The target is a STAS/SEC14 domain-containing protein from Methylococcaceae.

Target sequence: MALSLTIEADNLAVIHGTGELTRPEADAIKQQVIAFIQRVGRIRLLIVIEPGFRGIDHFASWEDDHDDEFIQQHLIKMAIVGELKWQESALLFFLHGLLPFSIQYFSAEQENLARAWLSSE

Starting binder sequence: MTKEELVKRLNPKGHQKVVRKAKKFLLDLHKAEPGLTPKQYQKRLKEVGDDILEEAYEEQLREERRNGQ

Structure prediction before any mutation:
């Protein structure tokens, strides 16, 4: 299993990713994120890229997806934590710079900093 | 108007159009140039990002004029 989700606070969801990200696994996690949003409203999202992560199939993510559109409209902030070699892939995957919420990438050693940033206004 | 200002002024329908335009651009680019790296895709998306945002905002303004006169 490449993705897992944990709810850690009133409006914080944490996703851990390893292996290769696939469309069926992404779709399953999106349903859990949507359910959380429907229960609590706008949320903060922490994505932790684990050491076993091998990559993203970017082309599957570029098809139209109604669930992506809903989630994107309900994010306050997104933090991504991982090795620096994944920074550009992750920012591309989330269309950094074109969306109404802030995205920031943190190195693997900076998860505590990422969590502090997510909690700020 | 800056990218940041455009992003803030778009309504939810406008943000959906931006996402769809960006994804279509990336799919078309991949078909034409399948060997690009993620950094290269980001650079190409940045080069067209202002146009995508401006198009979506102009469409929003036209719709607002038709609906909110």
């Amino acid at each position: 299993m490449a993705l897992s989700l944990t709810i850690e606070a009133d409006n914080l969801a944490v996703i851990h990713g390893t292996g290769e990200l696939t469309r069926p696994e992404a779709d399953a996690i999106k349903q859990q994120v949507i359910a959380f949003i429907q229960r609590v409203g706008r949320i903060r999202l922490l994505i932790v890229i684990e050491p076993g992560f091998r990559g993203i199939d970017h082309f599957a993510s570029w098809e139209d997806d109604h669930d992506d559109e809903f989630i994107q409209q309900h994010l306050i902030k997104m933090a991504i934590v991982g090795e620096l070699k994944w920074q550009e892939s992750a920012l591309l995957f989330f269309l950094h710079g074109l969306l109404p919420f802030s995205i920031q990438y943190f190195s693997a050693e900076q998860e505590n900093l990422a969590r502090a940033w997510l909690s700020s206004e | 108007m800056t990218k940041e200002e455009l992003v803030k002024r778009l309504n939810p329908k406008g943000h959906q159009k931006v996402v769809r335009k960006a994804k279509k651009f990336l799919l078309d680019l991949h078909k034409a140039e399948p060997g690009l790296t993620p950094k290269q895709y980001q650079k190409r998306l940045k080069e067209v990002g202002d146009d995508i945002l401006e198009e979506a905002y102009e469409e929003q303004l036209r719709e607002e004029r038709r609906n909110g006169q």

Every structure and every effect on binding described here comes from computation, and none has been measured.

## Mutant 1: H15M/Q42K

The binder substitutions H15M/Q42K, in helices 2 and 3 respectively, are predicted to be harmful relative to the starting design, the first reference. Neither design can be placed reliably on the target, so contacts cannot explain the loss or assign it to one substitution.

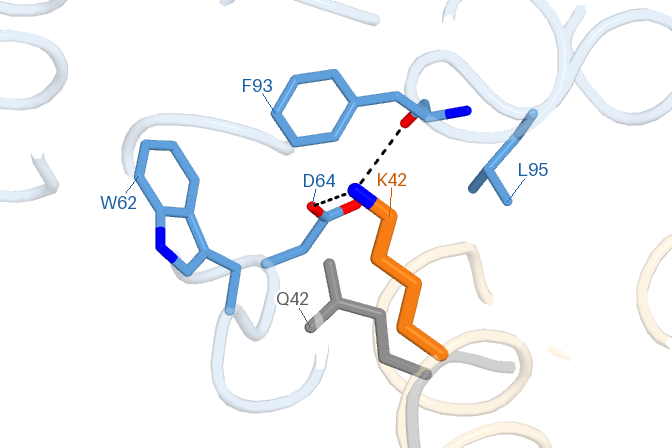
Q42K near target W62, D64, F93 and L95, with the old binder overlaid on the new pose, the old side chain gray, the new one orange and target residues blue. Dashes in these pictures mark polar contacts in a single prediction; the text goes by what most predictions agree on, which may be fewer bonds.

## Mutant 2: P38S

P38S, in helix 3, is predicted to be harmless, leaving binding about the same. Whereas the reference has no settled placement, the serine touches target S89 and hydrogen-bonds to it. This brings no net advantage, and proline stays.

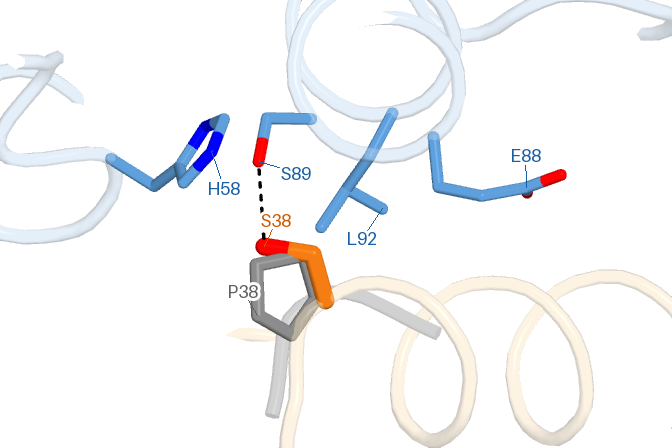
P38S with target H58, E88, S89 and L92.

## Mutant 3: L27F

In helix 2, L27F is also predicted to be harmless. The phenylalanine rests against target S61, a small polar residue that probably offers an aromatic ring little surface to bury. The reference is unchanged.

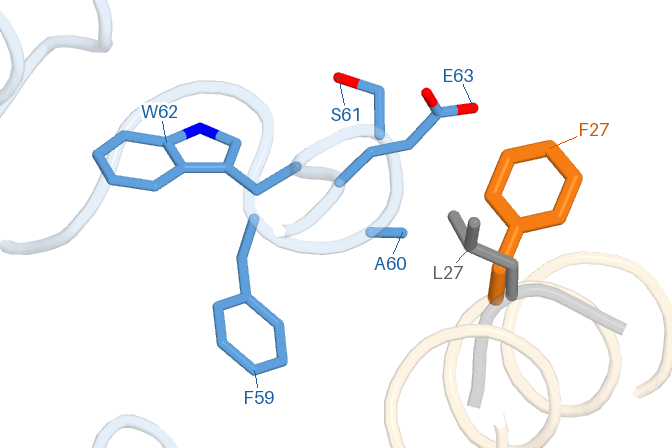
L27F beside target residues F59 through E63.

## Mutant 4: L27E

At the same position, L27E is predicted to be harmful. Neither mutant nor reference has dependable contacts to compare. Repulsion from acidic target residues such as E63 is a possible cause.

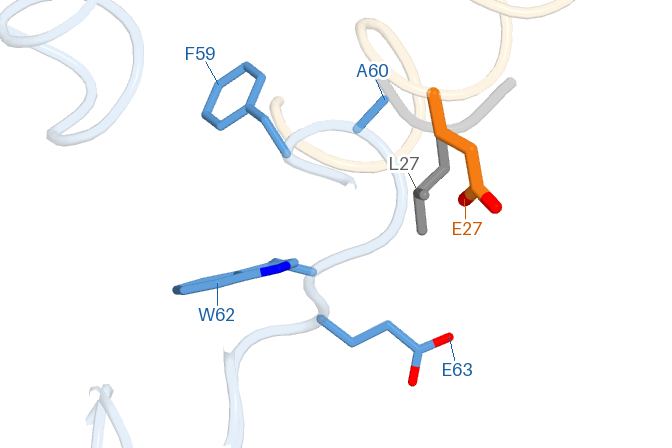
L27E with target F59, A60, W62 and E63.

## Mutant 5: R20P

The prediction for R20P is harmful, and the binder's placement remains uncertain. Proline removes a positive charge and lacks the backbone hydrogen-bond donor that helix 2 would normally use, so either effect could contribute.

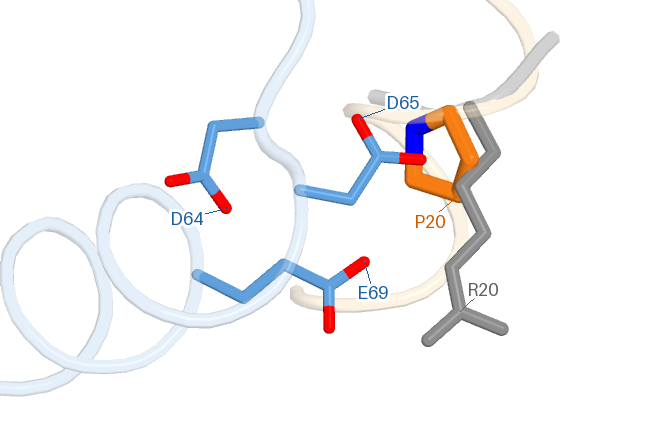
R20P near target D64, D65 and E69.

## Mutant 6: K23R

K23R, in helix 2, is predicted to be helpful. The previously unsettled binder now sits in a defined position, where R23 forms a salt bridge with target D64, hydrogen-bonds to the backbone of target F93 and lies against target L95. Both side chains are positive, but arginine's broad guanidinium group is probably better at reaching two polar partners at once. This mutant becomes the reference.

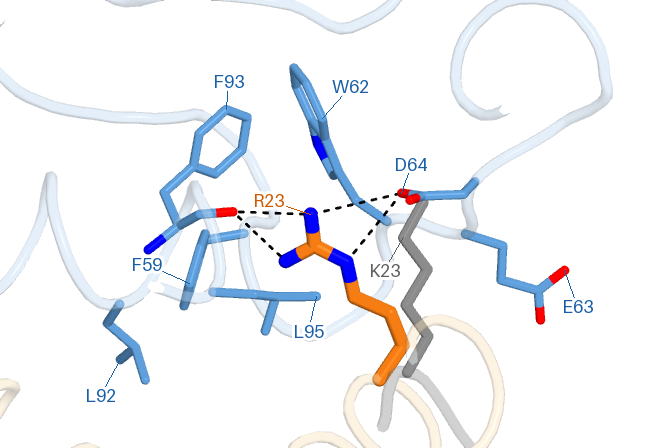
K23R among target residues including D64, F93 and L95.

## Mutant 7: H15F/L53A

Together, H15F/L53A are predicted to be very harmful. In the reference, H15 in helix 2 meets target P100, and L53 in helix 3 meets target L98. The mutant no longer docks reliably. Alanine may give up hydrophobic packing and phenylalanine may fit poorly, but their effects cannot be separated.

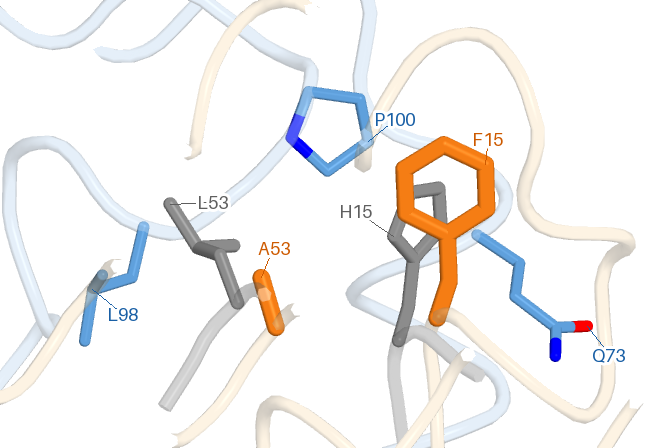
H15F/L53A with target Q73, L98 and P100.

## Mutant 8: R20T

R20T is predicted to be harmful. The reference arginine forms a salt bridge with target E69, which a short, neutral threonine cannot reproduce, and the placement becomes uncertain. Since proline also fares poorly here, the long, positive side chain itself probably matters.

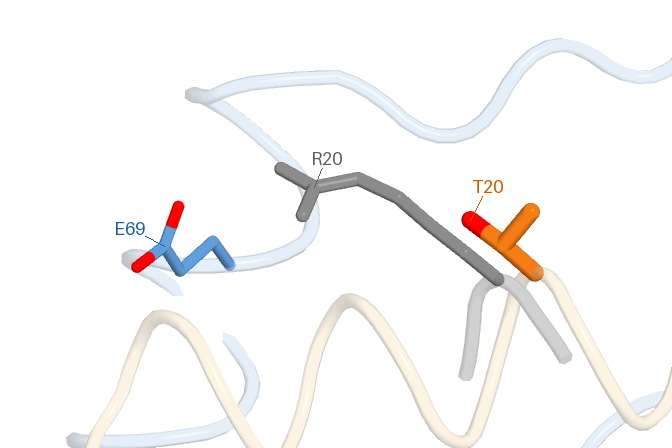
R20T beside target E69.

## Mutant 9: P12Q

Early in helix 2, P12Q has a harmful predicted effect. Proline lies against target Q73, whereas the mutant gives no trustworthy arrangement. The rigid ring may help shape the beginning of the helix as well as supply a contact.

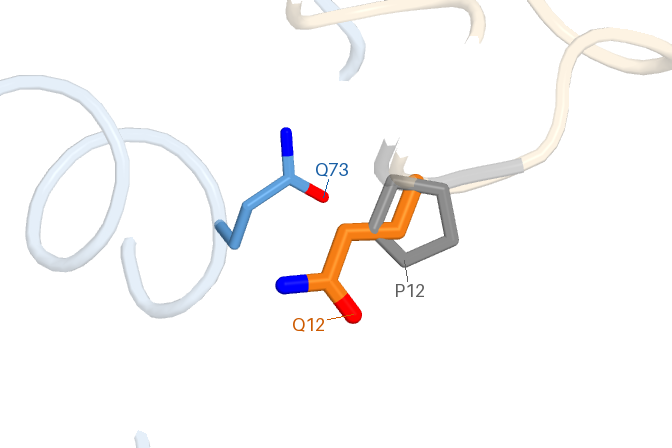
P12Q beside target Q73.

## Mutant 10: K39R

K39R, in helix 3, is predicted to be harmful. Lysine only grazes target E88, yet with arginine the binder loses its defined position. So slight a contact does not explain the result, but conserving charge evidently guarantees little.

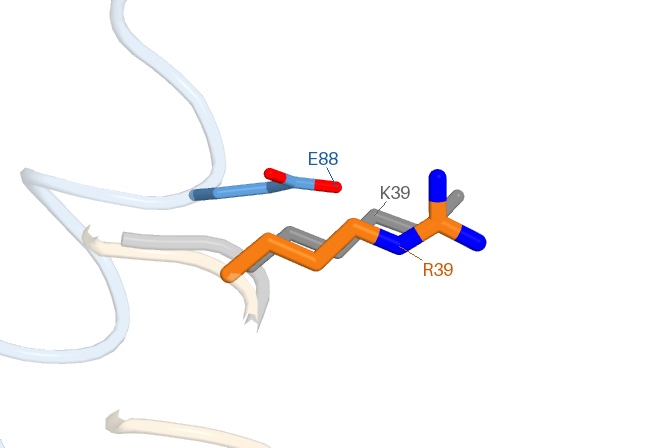
K39R beside target E88.

## Mutant 11: G49S

The helix 3 substitution G49S is predicted to be helpful. Glycine and serine both just brush target L98, while elsewhere binder H15 gains a hydrogen bond to target Q73. Replacing flexible glycine may steady the helix or subtly reseat the binder, making the benefit indirect. S49 joins R23 in the reference.

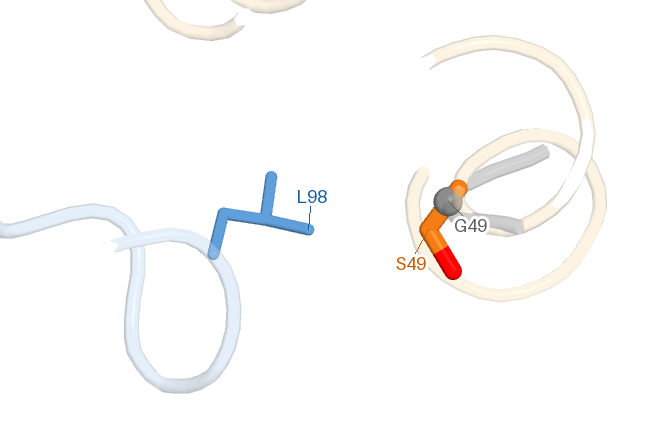
G49S beside target L98.

## Mutant 12: L27R

L27R is predicted to be very helpful. Leucine lies against target A60 and S61, whereas arginine runs alongside target E63 and forms a salt bridge with it. Charge complementarity would fit all three substitutions here, although the earlier two were made in the starting design: neutral phenylalanine changes little, negative glutamate loses and positive arginine gains. R27 is carried forward.

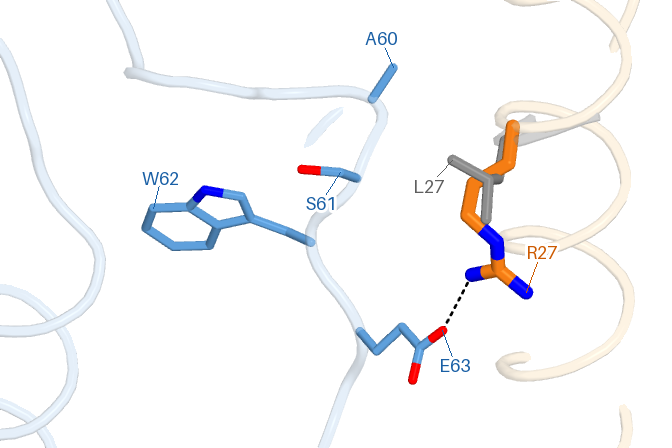
L27R with target A60, S61, W62 and E63.

## Mutant 13: Q42M

In helix 3, Q42M is predicted to be very harmful. Glutamine and methionine both contact target L91 and L92, so the contacts leave the loss unexplained. The site may need a polar tip despite these hydrophobic neighbors.

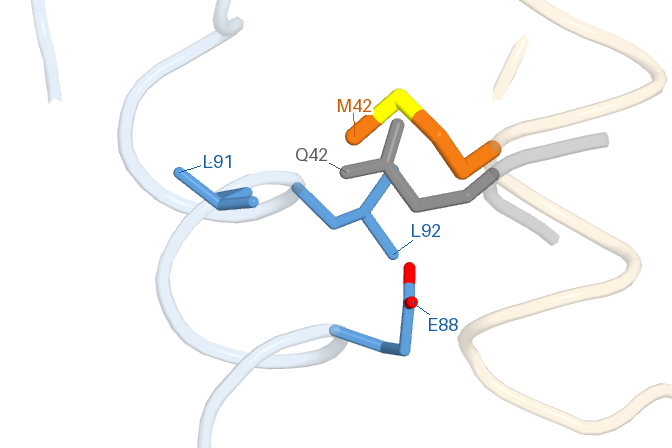
Q42M with target E88, L91 and L92.

## Mutant 14: Q42R

The prediction for Q42R is helpful. Arginine keeps glutamine's contacts with target L91 and L92, and adds packing and a salt bridge with target E88 and a hydrogen bond to target H96. Its aliphatic stem appears to suit the leucines while its tip reaches polar partners, a combination methionine cannot match. R42 enters the reference.

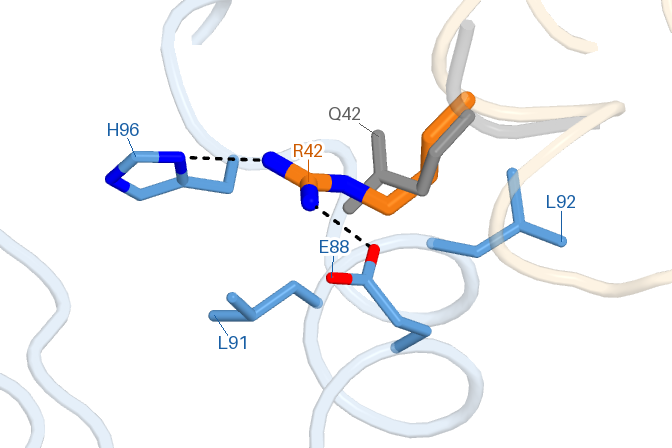
Q42R with target E88, L91, L92 and H96.

## Mutant 15: R23K

The reversion R23K is predicted to be harmful. Lysine preserves the salt bridge to target D64 and the contact with target L95, but loses the hydrogen bond to the backbone of target F93. This suggests that arginine contributes hydrogen-bonding geometry as well as charge. R23 stays.

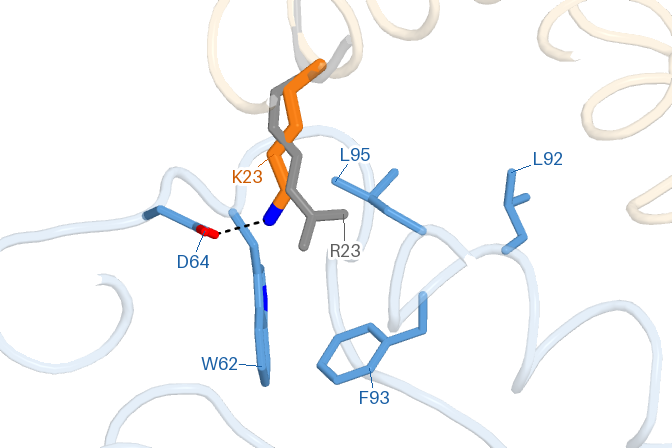
R23K with target W62, D64, L92, F93 and L95.

## Mutant 16: H15T/E55K

The pair H15T/E55K is predicted to be helpful. Threonine retains histidine's contact with target P100 but gives up its hydrogen bond to target Q73. Position 55, in helix 3, has no persistent target contact in either form. Elsewhere, binder Q16 gains a hydrogen bond to target E69, and binder V19 loses contact with target L99.

The smaller threonine may let helix 2 shift, and lysine may improve overall attraction to the acidic site, but neither is tested alone. Both are carried forward.

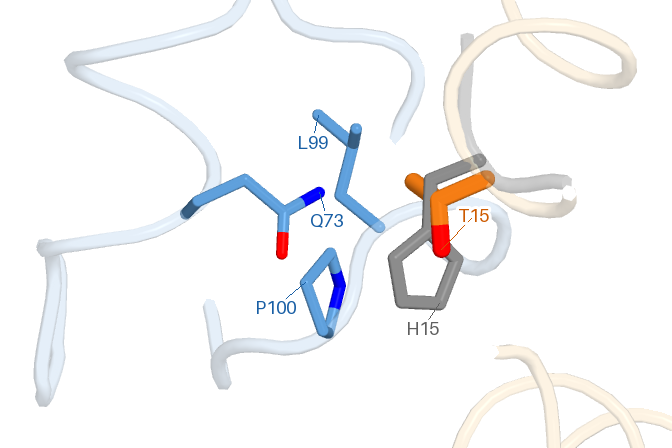
H15T with target Q73, L99 and P100.

## Mutant 17: R42E

R42E is predicted to be harmful. The salt bridge to target E88, hydrogen bond to target H96 and packing against target L91 disappear, leaving only glancing contacts with target E88 and L92. Binder L45 also loses contact with target L98. Repulsion between the two glutamates is a likely cause, and arginine is retained.

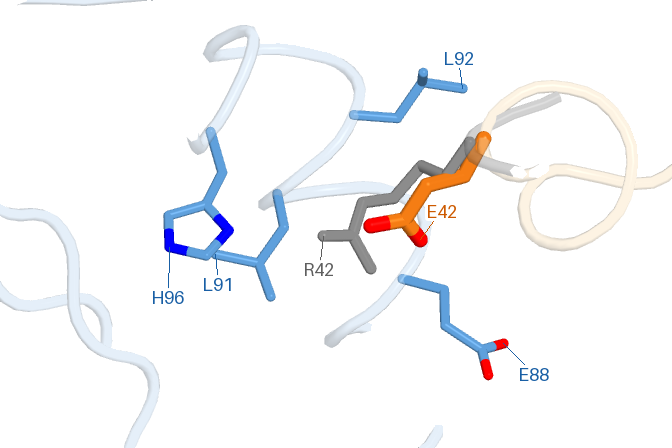
R42E with target E88, L91, L92 and H96.

## Mutant 18: V18M/L53W

V18M/L53W is predicted to be very harmful. In the reference, V18 from helix 2 and L53 from helix 3 converge on target L98. With both enlarged, the binder has no reliable placement. Crowding is plausible, though neither substitution can be blamed individually.

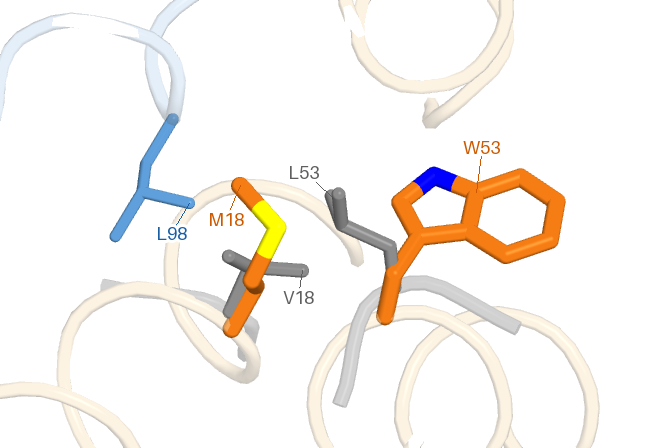
V18M/L53W around target L98.

## The resulting design

The best design is mutant 16, which carries H15T/K23R/L27R/Q42R/G49S/E55K relative to the start. It is predicted to bind far better than the starting design, with a confidently modelled interface.

Final sequence: MTKEELVKRLNPKGTQKVVRKARKFLRDLHKAEPGLTPKQYRKRLKEVSDDILEKAYEEQLREERRNGQ

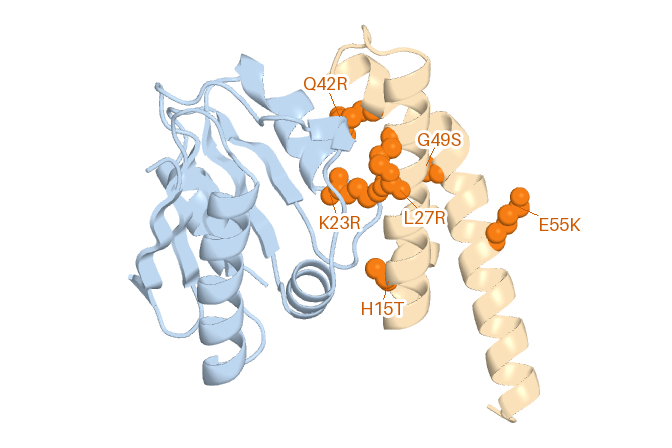
The whole final complex, with the target pale blue, the binder pale orange and side chains that differ from the start as orange spheres.

## What the target favors

The predictions favor arginines at binder positions 20, 23, 27 and 42, paired respectively with target E69, D64, E63 and E88. At 23 and 42, arginine also supplies a hydrogen bond and packs against target leucines.

These charges accompany a hydrophobic interface. Binder V7, V18, L45 and L53 gather around target L98, binder V19 and A22 meet target L95, and binder L26 and Y41 meet target L92. Of these, only 18 and 53 are varied, always in double mutants, and the results support keeping valine and leucine. The predictions also favor binder P12, K39 and S49, and T15 together with K55.

The changes they suggest avoiding in the binder are glutamate at 27 or 42, methionine at 42, lysine at 23, loss of the arginine at 20, and large changes in side-chain size around target L98.